# Mutating a helical minibinder against a nucleotidyltransferase

The target is a nucleotidyltransferase from Bacteria candidate phyla, possibly one domain of the full protein.

Target sequence: MVKDKLRIKDILNSIHNIGVFLEGKYYEDLEGSMLLKSAVMAQLMIIGEAAKNVSEKTKEKYEDIEWKKASSMRDILIHEYFGVEWEIVWDTIKEDLPILEAKLQEIYEETSNDKD

Starting binder sequence: SVSEVLIEALEKVMDMAKDNDDDPEARMDALFDVLMLAQMILNNPDITEEDKKRVEKIRQAARELMEEIKAQ

Structure prediction before any mutation:
């Protein structure tokens, strides 16, 4: 659970960072900036790796979270061989990440209110 | 700066790769992510020479760990 709490915080921090990077920006800003693409891609890789490292016990406890979808965040970037589909990345950020964030924030606050 | 954010992310992915101690396939996958992220950072034309050296050092450490896993 302590290691799982750290992985959940990693996911939440990365979602927050993506929000900061894209504040006041549109798809065209992301599409036109290699630096912004790199920053967003880095955060999506963290989300995927952290989700993979959450224990099966925690995943069973919180079954309403789409853990497999979270662990596949990297895969939405499509391998370098086929190129990255940045419209899909944009849609994932706008549609999927807020849902994941809300659910994970509830878990994090439950475990943060426990005495440590 | 954006460089600091990217290098911090690179270091985080590398740390998680080291943390996958009993699953060689998962470690290899995470190490491939380190290599991909390092290359993206190195492709940035505005990277400082100091940051370039930091990233190249992490990339080499990831390559060495991948070779150790293959030798097992």
């Amino acid at each position: 659970m302590v290691k799982d709490k750290l992985r959940i915080k990693d996911i939440l921090n990365s979602i927050h960072n993506i929000g900061v990077f894209l504040e006041g920006k549109y798809y065209e800003d992301l599409e036109g900036s290699m630096l912004l693409k790199s920053a967003v891609m880095a955060q999506l890789m963290i989300i995927g790796e952290a989700a993979k490292n959450v224990s099966e016990k925690t995943k069973e406890k919180y079954e309403d979270i789409e853990w497999k979808k979270a662990s596949s965040m990297r895969d939405i970037l499509i391998h370098e061989y086929f190129g990255v589909e940045w419209e899909i990345v944009w849609d994932t950020i706008k549609e999927d990440l807020p849902i994941l964030e809300a659910k994970l924030q509830e878990i994090y606050e439950e475990t943060s209110n426990d005495k440590d | 700066s954006v460089s600091e954010v990217l290098i911090e992310a690179l270091e985080k992915v590398m740390d998680m790769a080291k943390d996958n101690d009993d699953d060689p396939e998962a470690r290899m996958d995470a190490l491939f992510d380190v290599l991909m992220l390092a290359q993206m950072i190195l492709n940035n034309p505005d990277i400082t020479e100091e940051d370039k050296k930091r990233v190249e050092k992490i990339r080499q450490a990831a390559r060495e760990l991948m070779e150790e896993i293959k030798a097992q």

All structures and effects of mutations described here are computed predictions, not measurements.

Round 1. V5T and A9H alter the binder's first helix, where V5 rests against target F21 and A9 against target I46. Predicted binding after these mutations is far worse than that of the starting design, which remains the incumbent. The complex cannot be modelled reliably. Added polarity at position 5 or crowding at position 9 could be responsible.

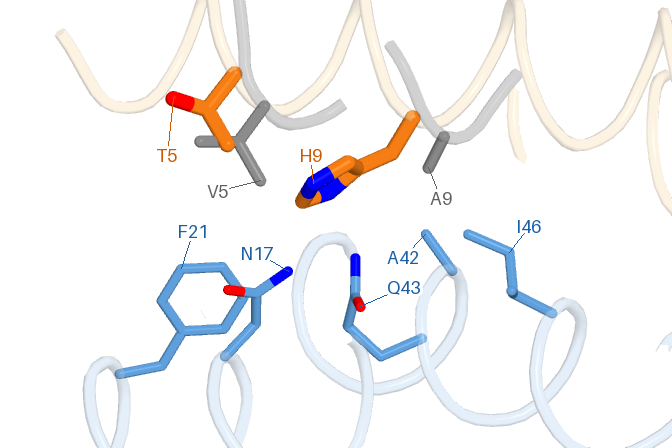
Binder mutations A9H and V5T near target F21, Q43 and I46, with old side chains gray, new ones orange and target residues blue. Only one of the repeated predictions is pictured each time, with dashes for its possible hydrogen bonds; only those that persist from model to model count as bonds in the text.

Round 2. L6F, A9G and D19I replace a leucine lying against target S38 and A39, the alanine beside target I46, and an aspartate paired with target K3. Set against the incumbent, this variant is predicted to be a much weaker binder. No dependable arrangement emerges. The bulky ring, the helix-loosening glycine and the removed charge are all plausible causes.

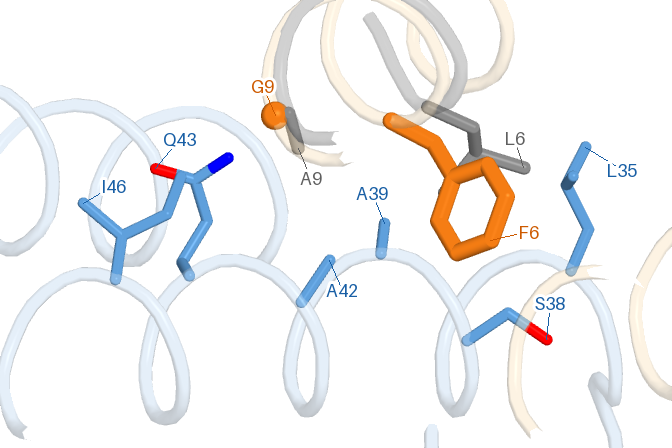
Binder mutations L6F and A9G near target S38, A39 and I46.

Round 3. V2Y enlarges a binder residue that touches target L35. The mutation seems neutral for predicted binding and is not kept. Tyrosine reaches target L36 as well as L35, which suggests that this end of the helix has room for a ring but gains little from it.

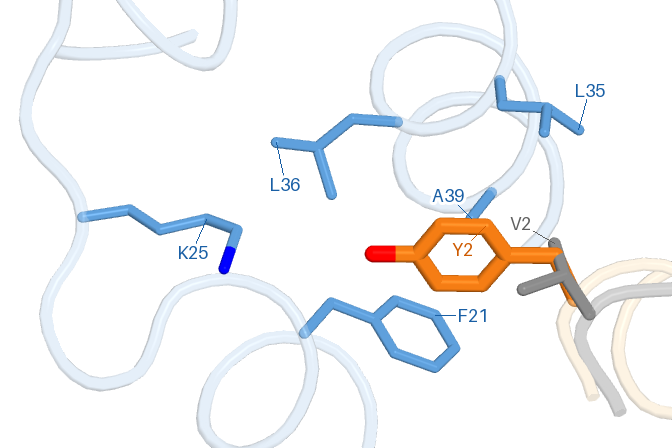
Binder mutation V2Y near target F21, L35 and L36.

Round 4. K12M and L37M introduce methionine into both binder helices. K12 lies against target I46 and forms a salt bridge with target D10, close to the like-charged R7, while L37 contacts target A42 and M45. Predicted binding is on par with that of the incumbent, which stays. Both methionines preserve the packing, and binder D29 and D33 now pair with target K52. Losing the D10 bridge may be offset by these pairs or by relief from R7.

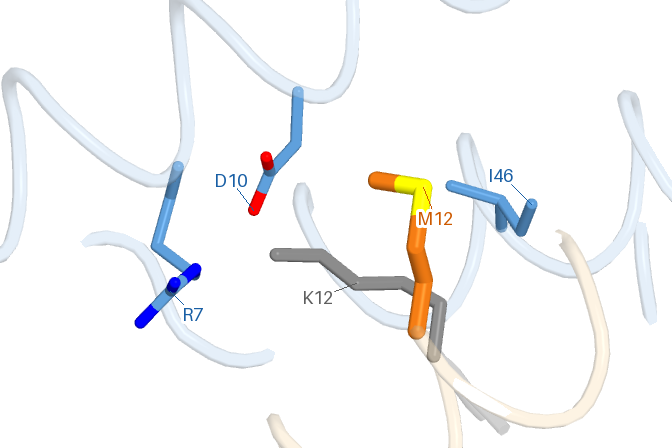
Binder mutation K12M near target R7, D10 and I46.

Round 5. V2I changes the binder residue against target L35, while D46E and I47M change loop residues with no persistent target contact. The variant is a stronger predicted binder and becomes the incumbent, carrying all three mutations forward. I2 retains L35, E46 now reaches it too, and binder N44 settles against target M34. Fuller coverage of this nonpolar patch may explain the gain, though no mutation can be credited individually.

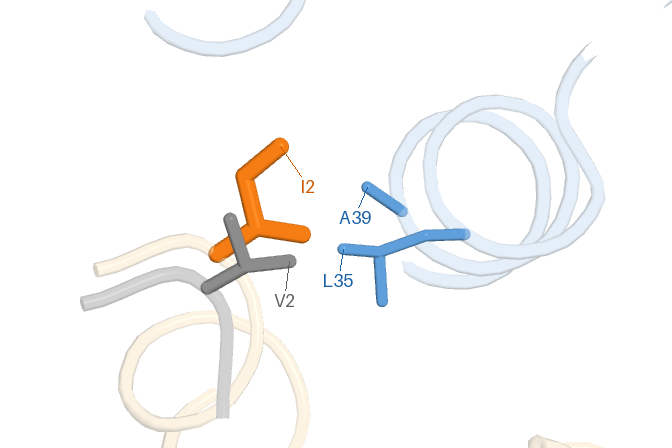
Binder mutation V2I near target L35 and A39.

Round 6. F32L, L37K and N43Q fall in the binder's second helix. F32 grazes target R74, L37 sits against target A42 and M45, and N43 brushes target M34. Together they appear to hurt predicted binding severely and are dropped. No reliable complex results. Placing a charged lysine on a nonpolar surface is a likely liability, although it is not tested alone.

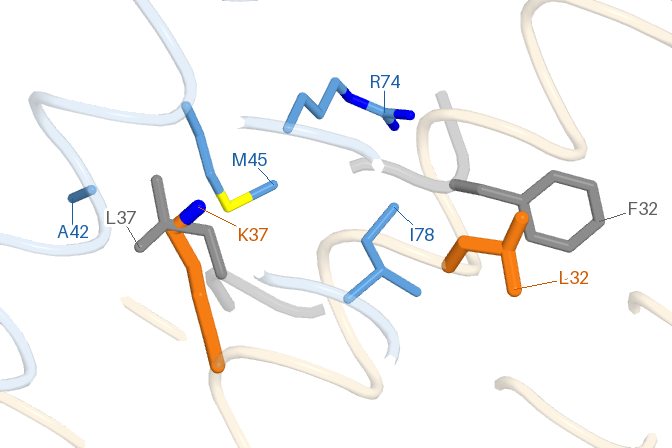
Binder mutations L37K and F32L near target A42, M45 and R74.

Round 7. A9N replaces an alanine that, in the current incumbent, only skims target A42, Q43 and I46. Predicted binding after A9N is worse, so alanine stays. The asparagine contacts A42 and hydrogen-bonds to Q43, but binder K12 loses its packing on target D10, and binder D19 its salt bridge to target R7. The larger side chain may shift the helix at a cost the new bond cannot repay.

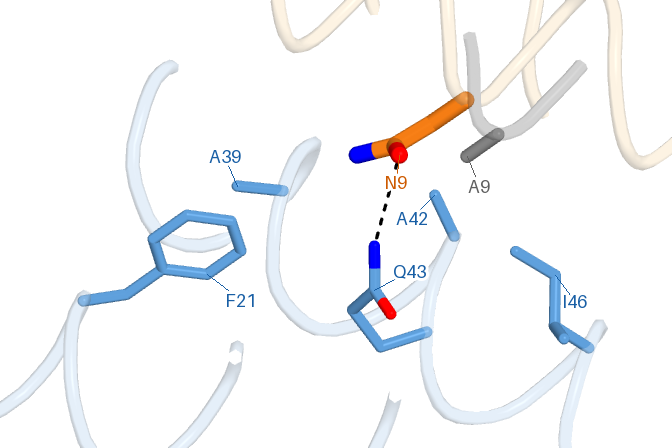
Binder mutation A9N near target A42, Q43 and I46.

Round 8. M40E puts a charge where the binder's methionine lies across target S38 and M41. Compared with the incumbent, the variant is expected to bind more weakly and is discarded. Glutamate keeps M41 and hydrogen-bonds to S38, while binder M36 loses target M45. A carboxylate is probably a poor substitute for a long nonpolar chain in this methionine-rich region.

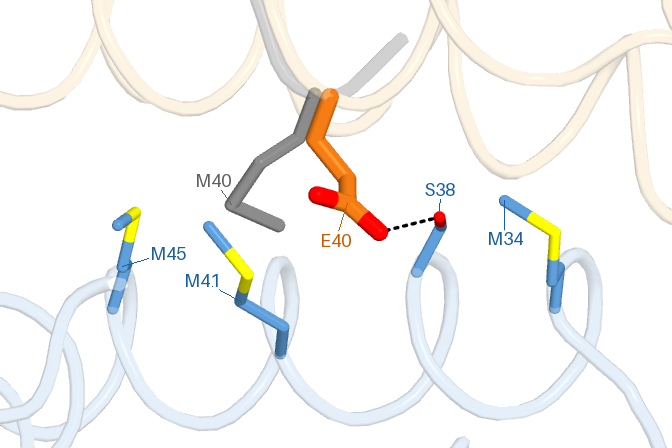
Binder mutation M40E near target S38, M41 and M45.

Round 9. D19Q and N44Q replace an aspartate paired with target R7 and a loop asparagine resting on target M34 and L35. The pair seems to hurt predicted binding and is not retained. Q19 holds R7 through a hydrogen bond instead of a salt bridge, and Q44 exchanges its nonpolar neighbours for a hydrogen bond to target S38. Either trade could account for the loss.

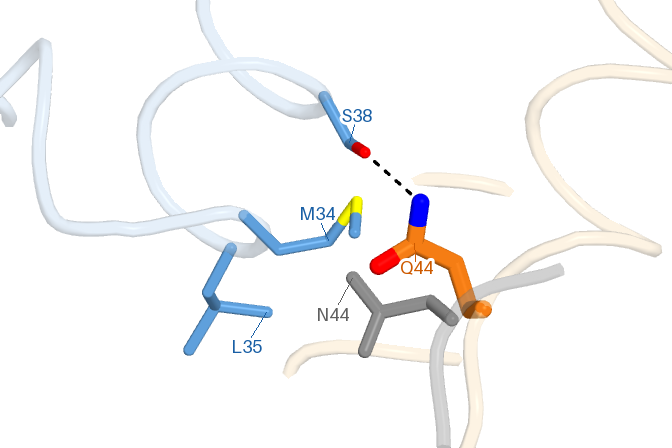
Binder mutation N44Q near target M34, L35 and S38.

Round 10. D29N, N44Q and E46F are combined. Binder D29 engages target R74 through packing, a salt bridge and a backbone hydrogen bond; N44 touches target M34 and L35, and E46 touches L35. Modelled binding falls far below that of the incumbent, which stands. The binder finds no well-defined placement, perhaps because sites at both ends of its second helix are disturbed together.

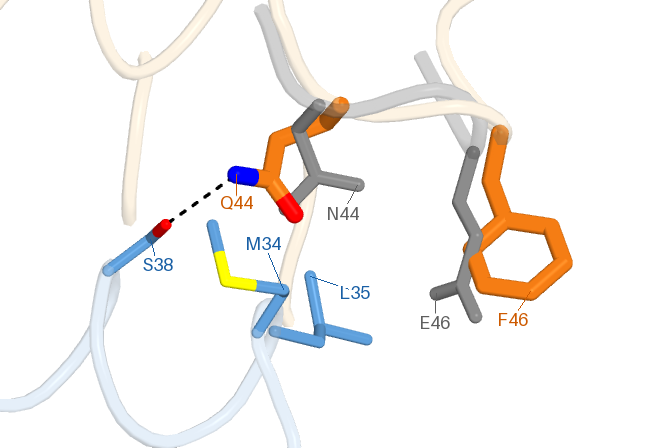
Binder mutations N44Q and E46F near target M34, L35 and S38.

Round 11. N20A, M36I and E46F affect a loop asparagine hydrogen-bonded to target N53, a methionine nestled against target M45, I78 and Y81, and the glutamate beside target L35. This variant is computed to be a far weaker binder than the incumbent and is set aside. Its complex is too uncertain to interpret. Branched isoleucine may lack methionine's reach, but the lost hydrogen bond and the new ring are also candidates.

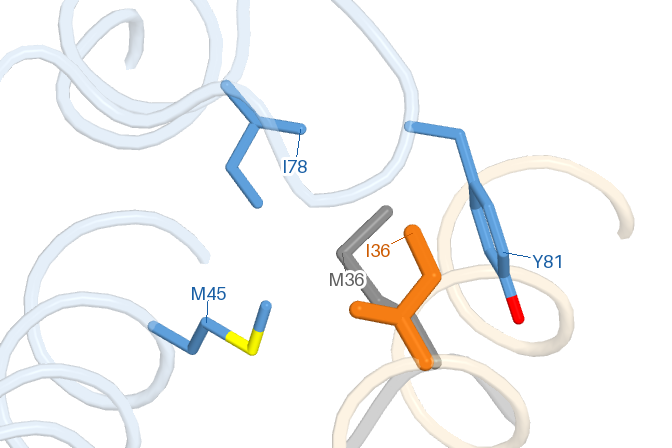
Binder mutation M36I near target M45, I78 and Y81.

Round 12. L6E, D21E and D33N are made together. Binder L6 contacts target S38 and A39, D21 has no lasting partner, and D33 forms a salt bridge with target R74 near the like-charged E49. The set appears to damage predicted binding heavily and is dropped. E6 hydrogen-bonds to S38 and N33 to E49, while E21 stays uninvolved. The new bonds apparently cannot replace the leucine, the R74 bridge and the lost packing of binder M36 and N44 on target M45 and M34.

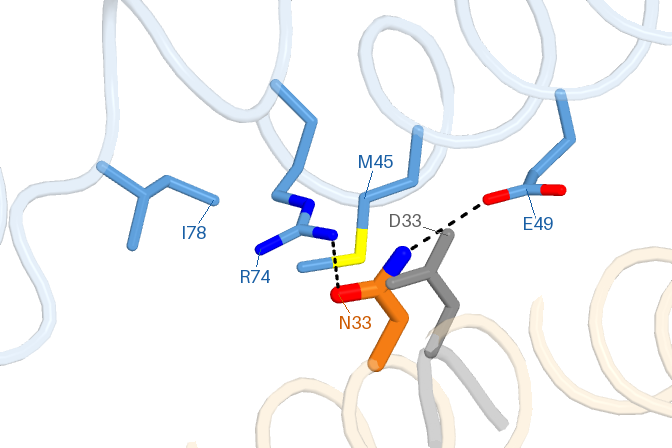
Binder mutation D33N near target M45, E49 and R74.

Round 13. N44V substitutes a small nonpolar side chain for the loop asparagine on target M34 and L35. Predicted binding after N44V is far better than that of the incumbent, and the variant takes its place. Valine touches the same residues, probably suiting them better because it covers them without burying an amide. Elsewhere, binder D33 gains target M45, binder N20 switches from target N53 to E49, and binder K12 and D19 lose contacts with target D10 and R7.

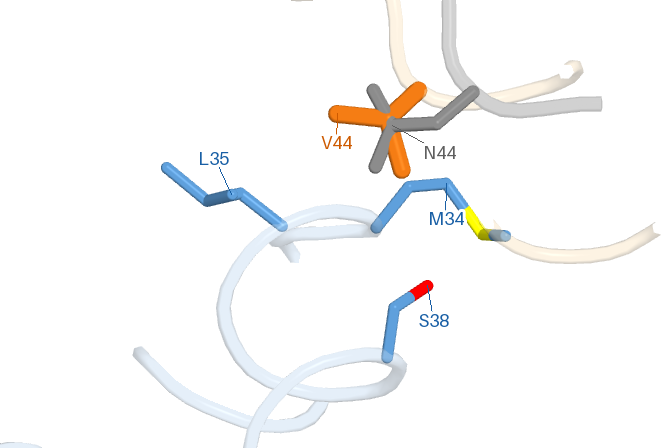
Binder mutation N44V near target M34, L35 and S38.

Round 14. M40T shortens the binder side chain lying on target S38 and M41. Against the new incumbent, the variant is a much weaker predicted binder and is rejected. Threonine still touches both residues, and binder V13 loses target I46, which hardly explains so large a drop. Taken with M40E, the result suggests a need for methionine's length and nonpolar character together.

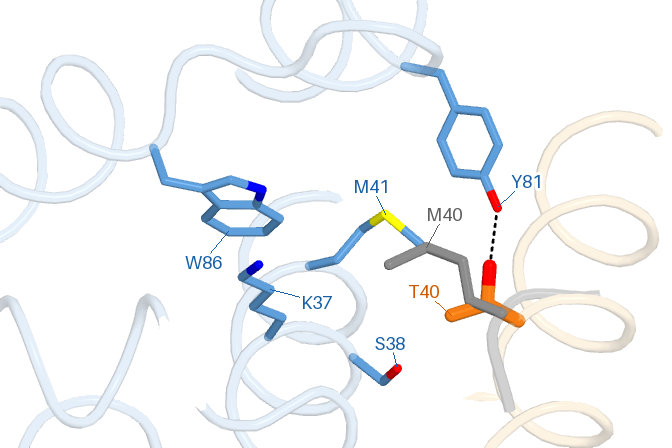
Binder mutation M40T near target S38, M41 and W86.

Round 15. D33G removes the side chain that rests on target M45 and pairs with target R74, near E49. The mutation seems to hurt predicted binding, and aspartate is retained. Glycine only grazes M45, R74 and I78, although binder D29 picks up salt bridges to target K52 and R74. That rescue appears incomplete, perhaps because glycine also leaves a gap and loosens the helix.

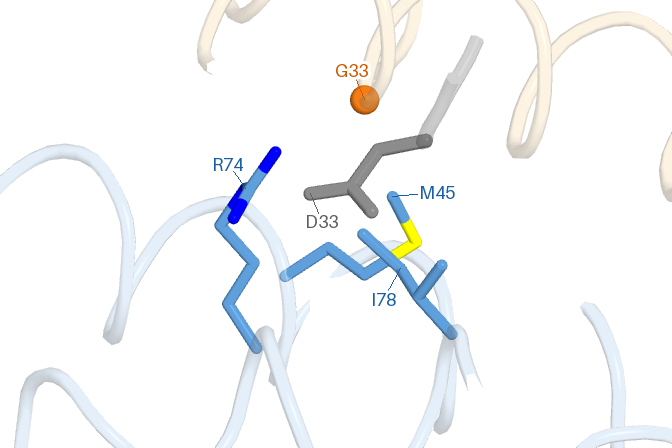
Binder mutation D33G near target M45, R74 and I78.

Round 16. L6D, D33V and I41V alter the leucine on target S38, the aspartate on target M45 and R74, and an isoleucine that just brushes S38. Predicted binding is far worse than that of the incumbent, which is unchanged. No trustworthy complex is obtained. As in round 12, an acid replaces L6 while position 33 loses its charge, so the two effects cannot be separated.

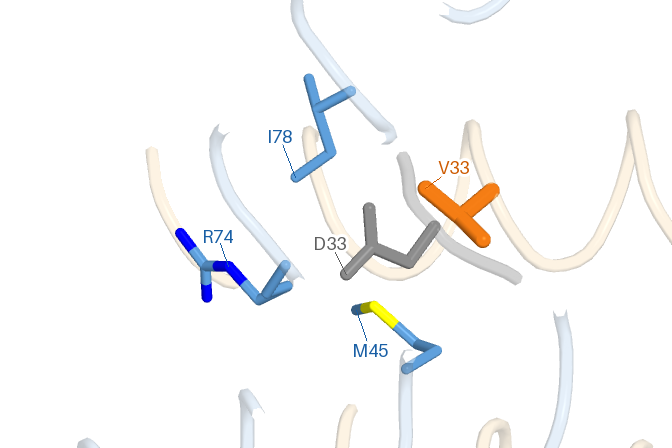
Binder mutation D33V near target M45, R74 and I78.

Round 17. D33H, M40Q and E46Q replace the binder residues that meet target M45 and R74, S38 and M41, and L35, respectively. The variant is expected to bind far more weakly than the incumbent and is discarded. H33 lies against M45, R74 and I78 without a salt bridge, Q40 keeps only M41, and Q46 stays on L35. Binder V44 also loses target M34. The decline fits the earlier single mutations at positions 33 and 40, though neither is isolated here.

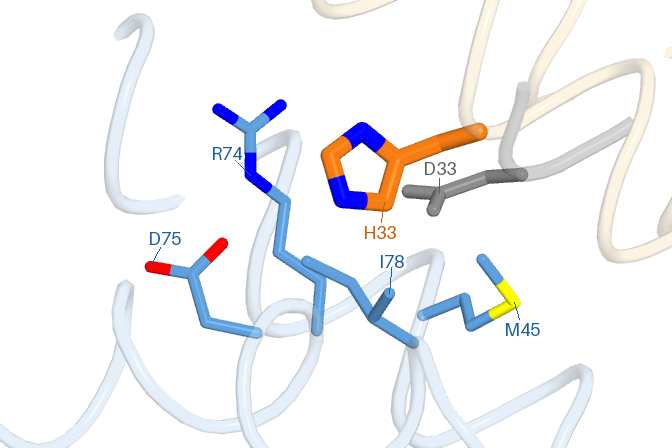
Binder mutation D33H near target M45, R74 and I78.

Round 18. V5N and V13L replace first-helix valines that touch target F21 and I46, respectively. The pair seems to help predicted binding, and both enter the new incumbent. N5 keeps F21 and adds a hydrogen bond to target Q43, while L13 spans target M45 and I46 as binder L37 gives up M45. The hydrogen bond, leucine's longer reach, or both may be responsible.

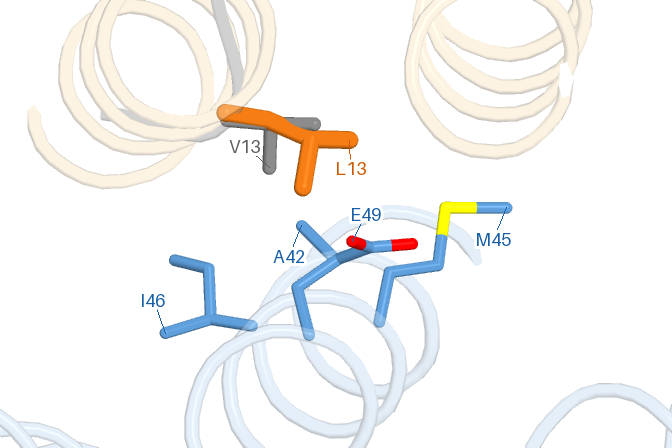
Binder mutation V13L near target M45 and I46.

Round 19. A9I enlarges the alanine that lightly touches target A42, Q43 and I46. Predicted binding after A9I is far worse than that of the incumbent, so alanine remains. Isoleucine packs against these same residues, and the added contacts do not themselves explain the loss. Since polar asparagine also fares worse here, size is the likelier problem: a larger side chain may wedge the helices apart.

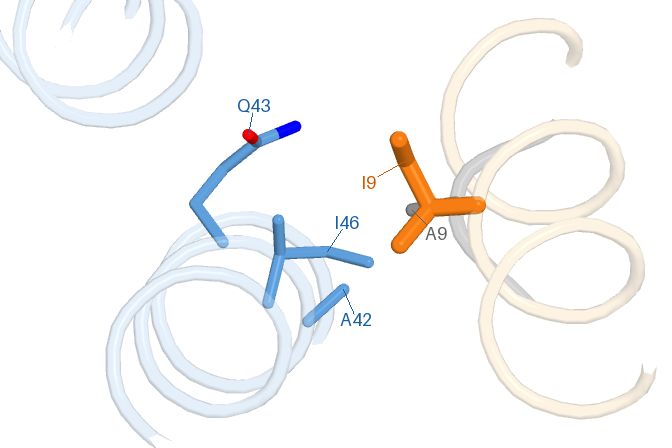
Binder mutation A9I near target A42, Q43 and I46.

The best design is the incumbent from round 18, carrying V2I, V5N, V13L, N44V, D46E and I47M. Its interface is modelled with confidence, and it is predicted to bind far better than the starting design.

Final binder sequence: SISENLIEALEKLMDMAKDNDDDPEARMDALFDVLMLAQMILNVPEMTEEDKKRVEKIRQAARELMEEIKAQ

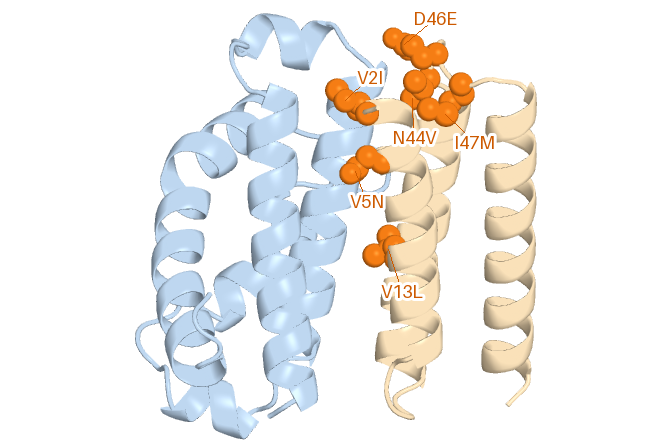
The whole final complex, with the target pale blue, the binder pale orange and side chains that differ from the start as orange spheres.

The predictions favor nonpolar coverage of the target helix running from M34 to A50. The clearest gain comes from valine at binder position 44, against target M34 and L35, with binder I2 and E46 also contacting L35. Binder M40, on target S38, M41 and W86, appears to need a long, flexible, nonpolar chain. Binder L6, L13, M16, M36 and L37 complete the surface over target S38, A42, M45, I46 and A50, although none is tested alone. Position 9 is best left as alanine.

Polar groups are favored where they have a partner and leave this packing intact: binder D33 with target R74 and, less certainly, binder N5 with target Q43. Binder K12 pairs with target D10 but appears replaceable. The predictions argue against bulk at position 9, short or polar residues at 40 and removal of the aspartate at 33. More tentatively, they also disfavor charges at 6 and 37, and hydrogen bonds gained at the expense of nonpolar contact.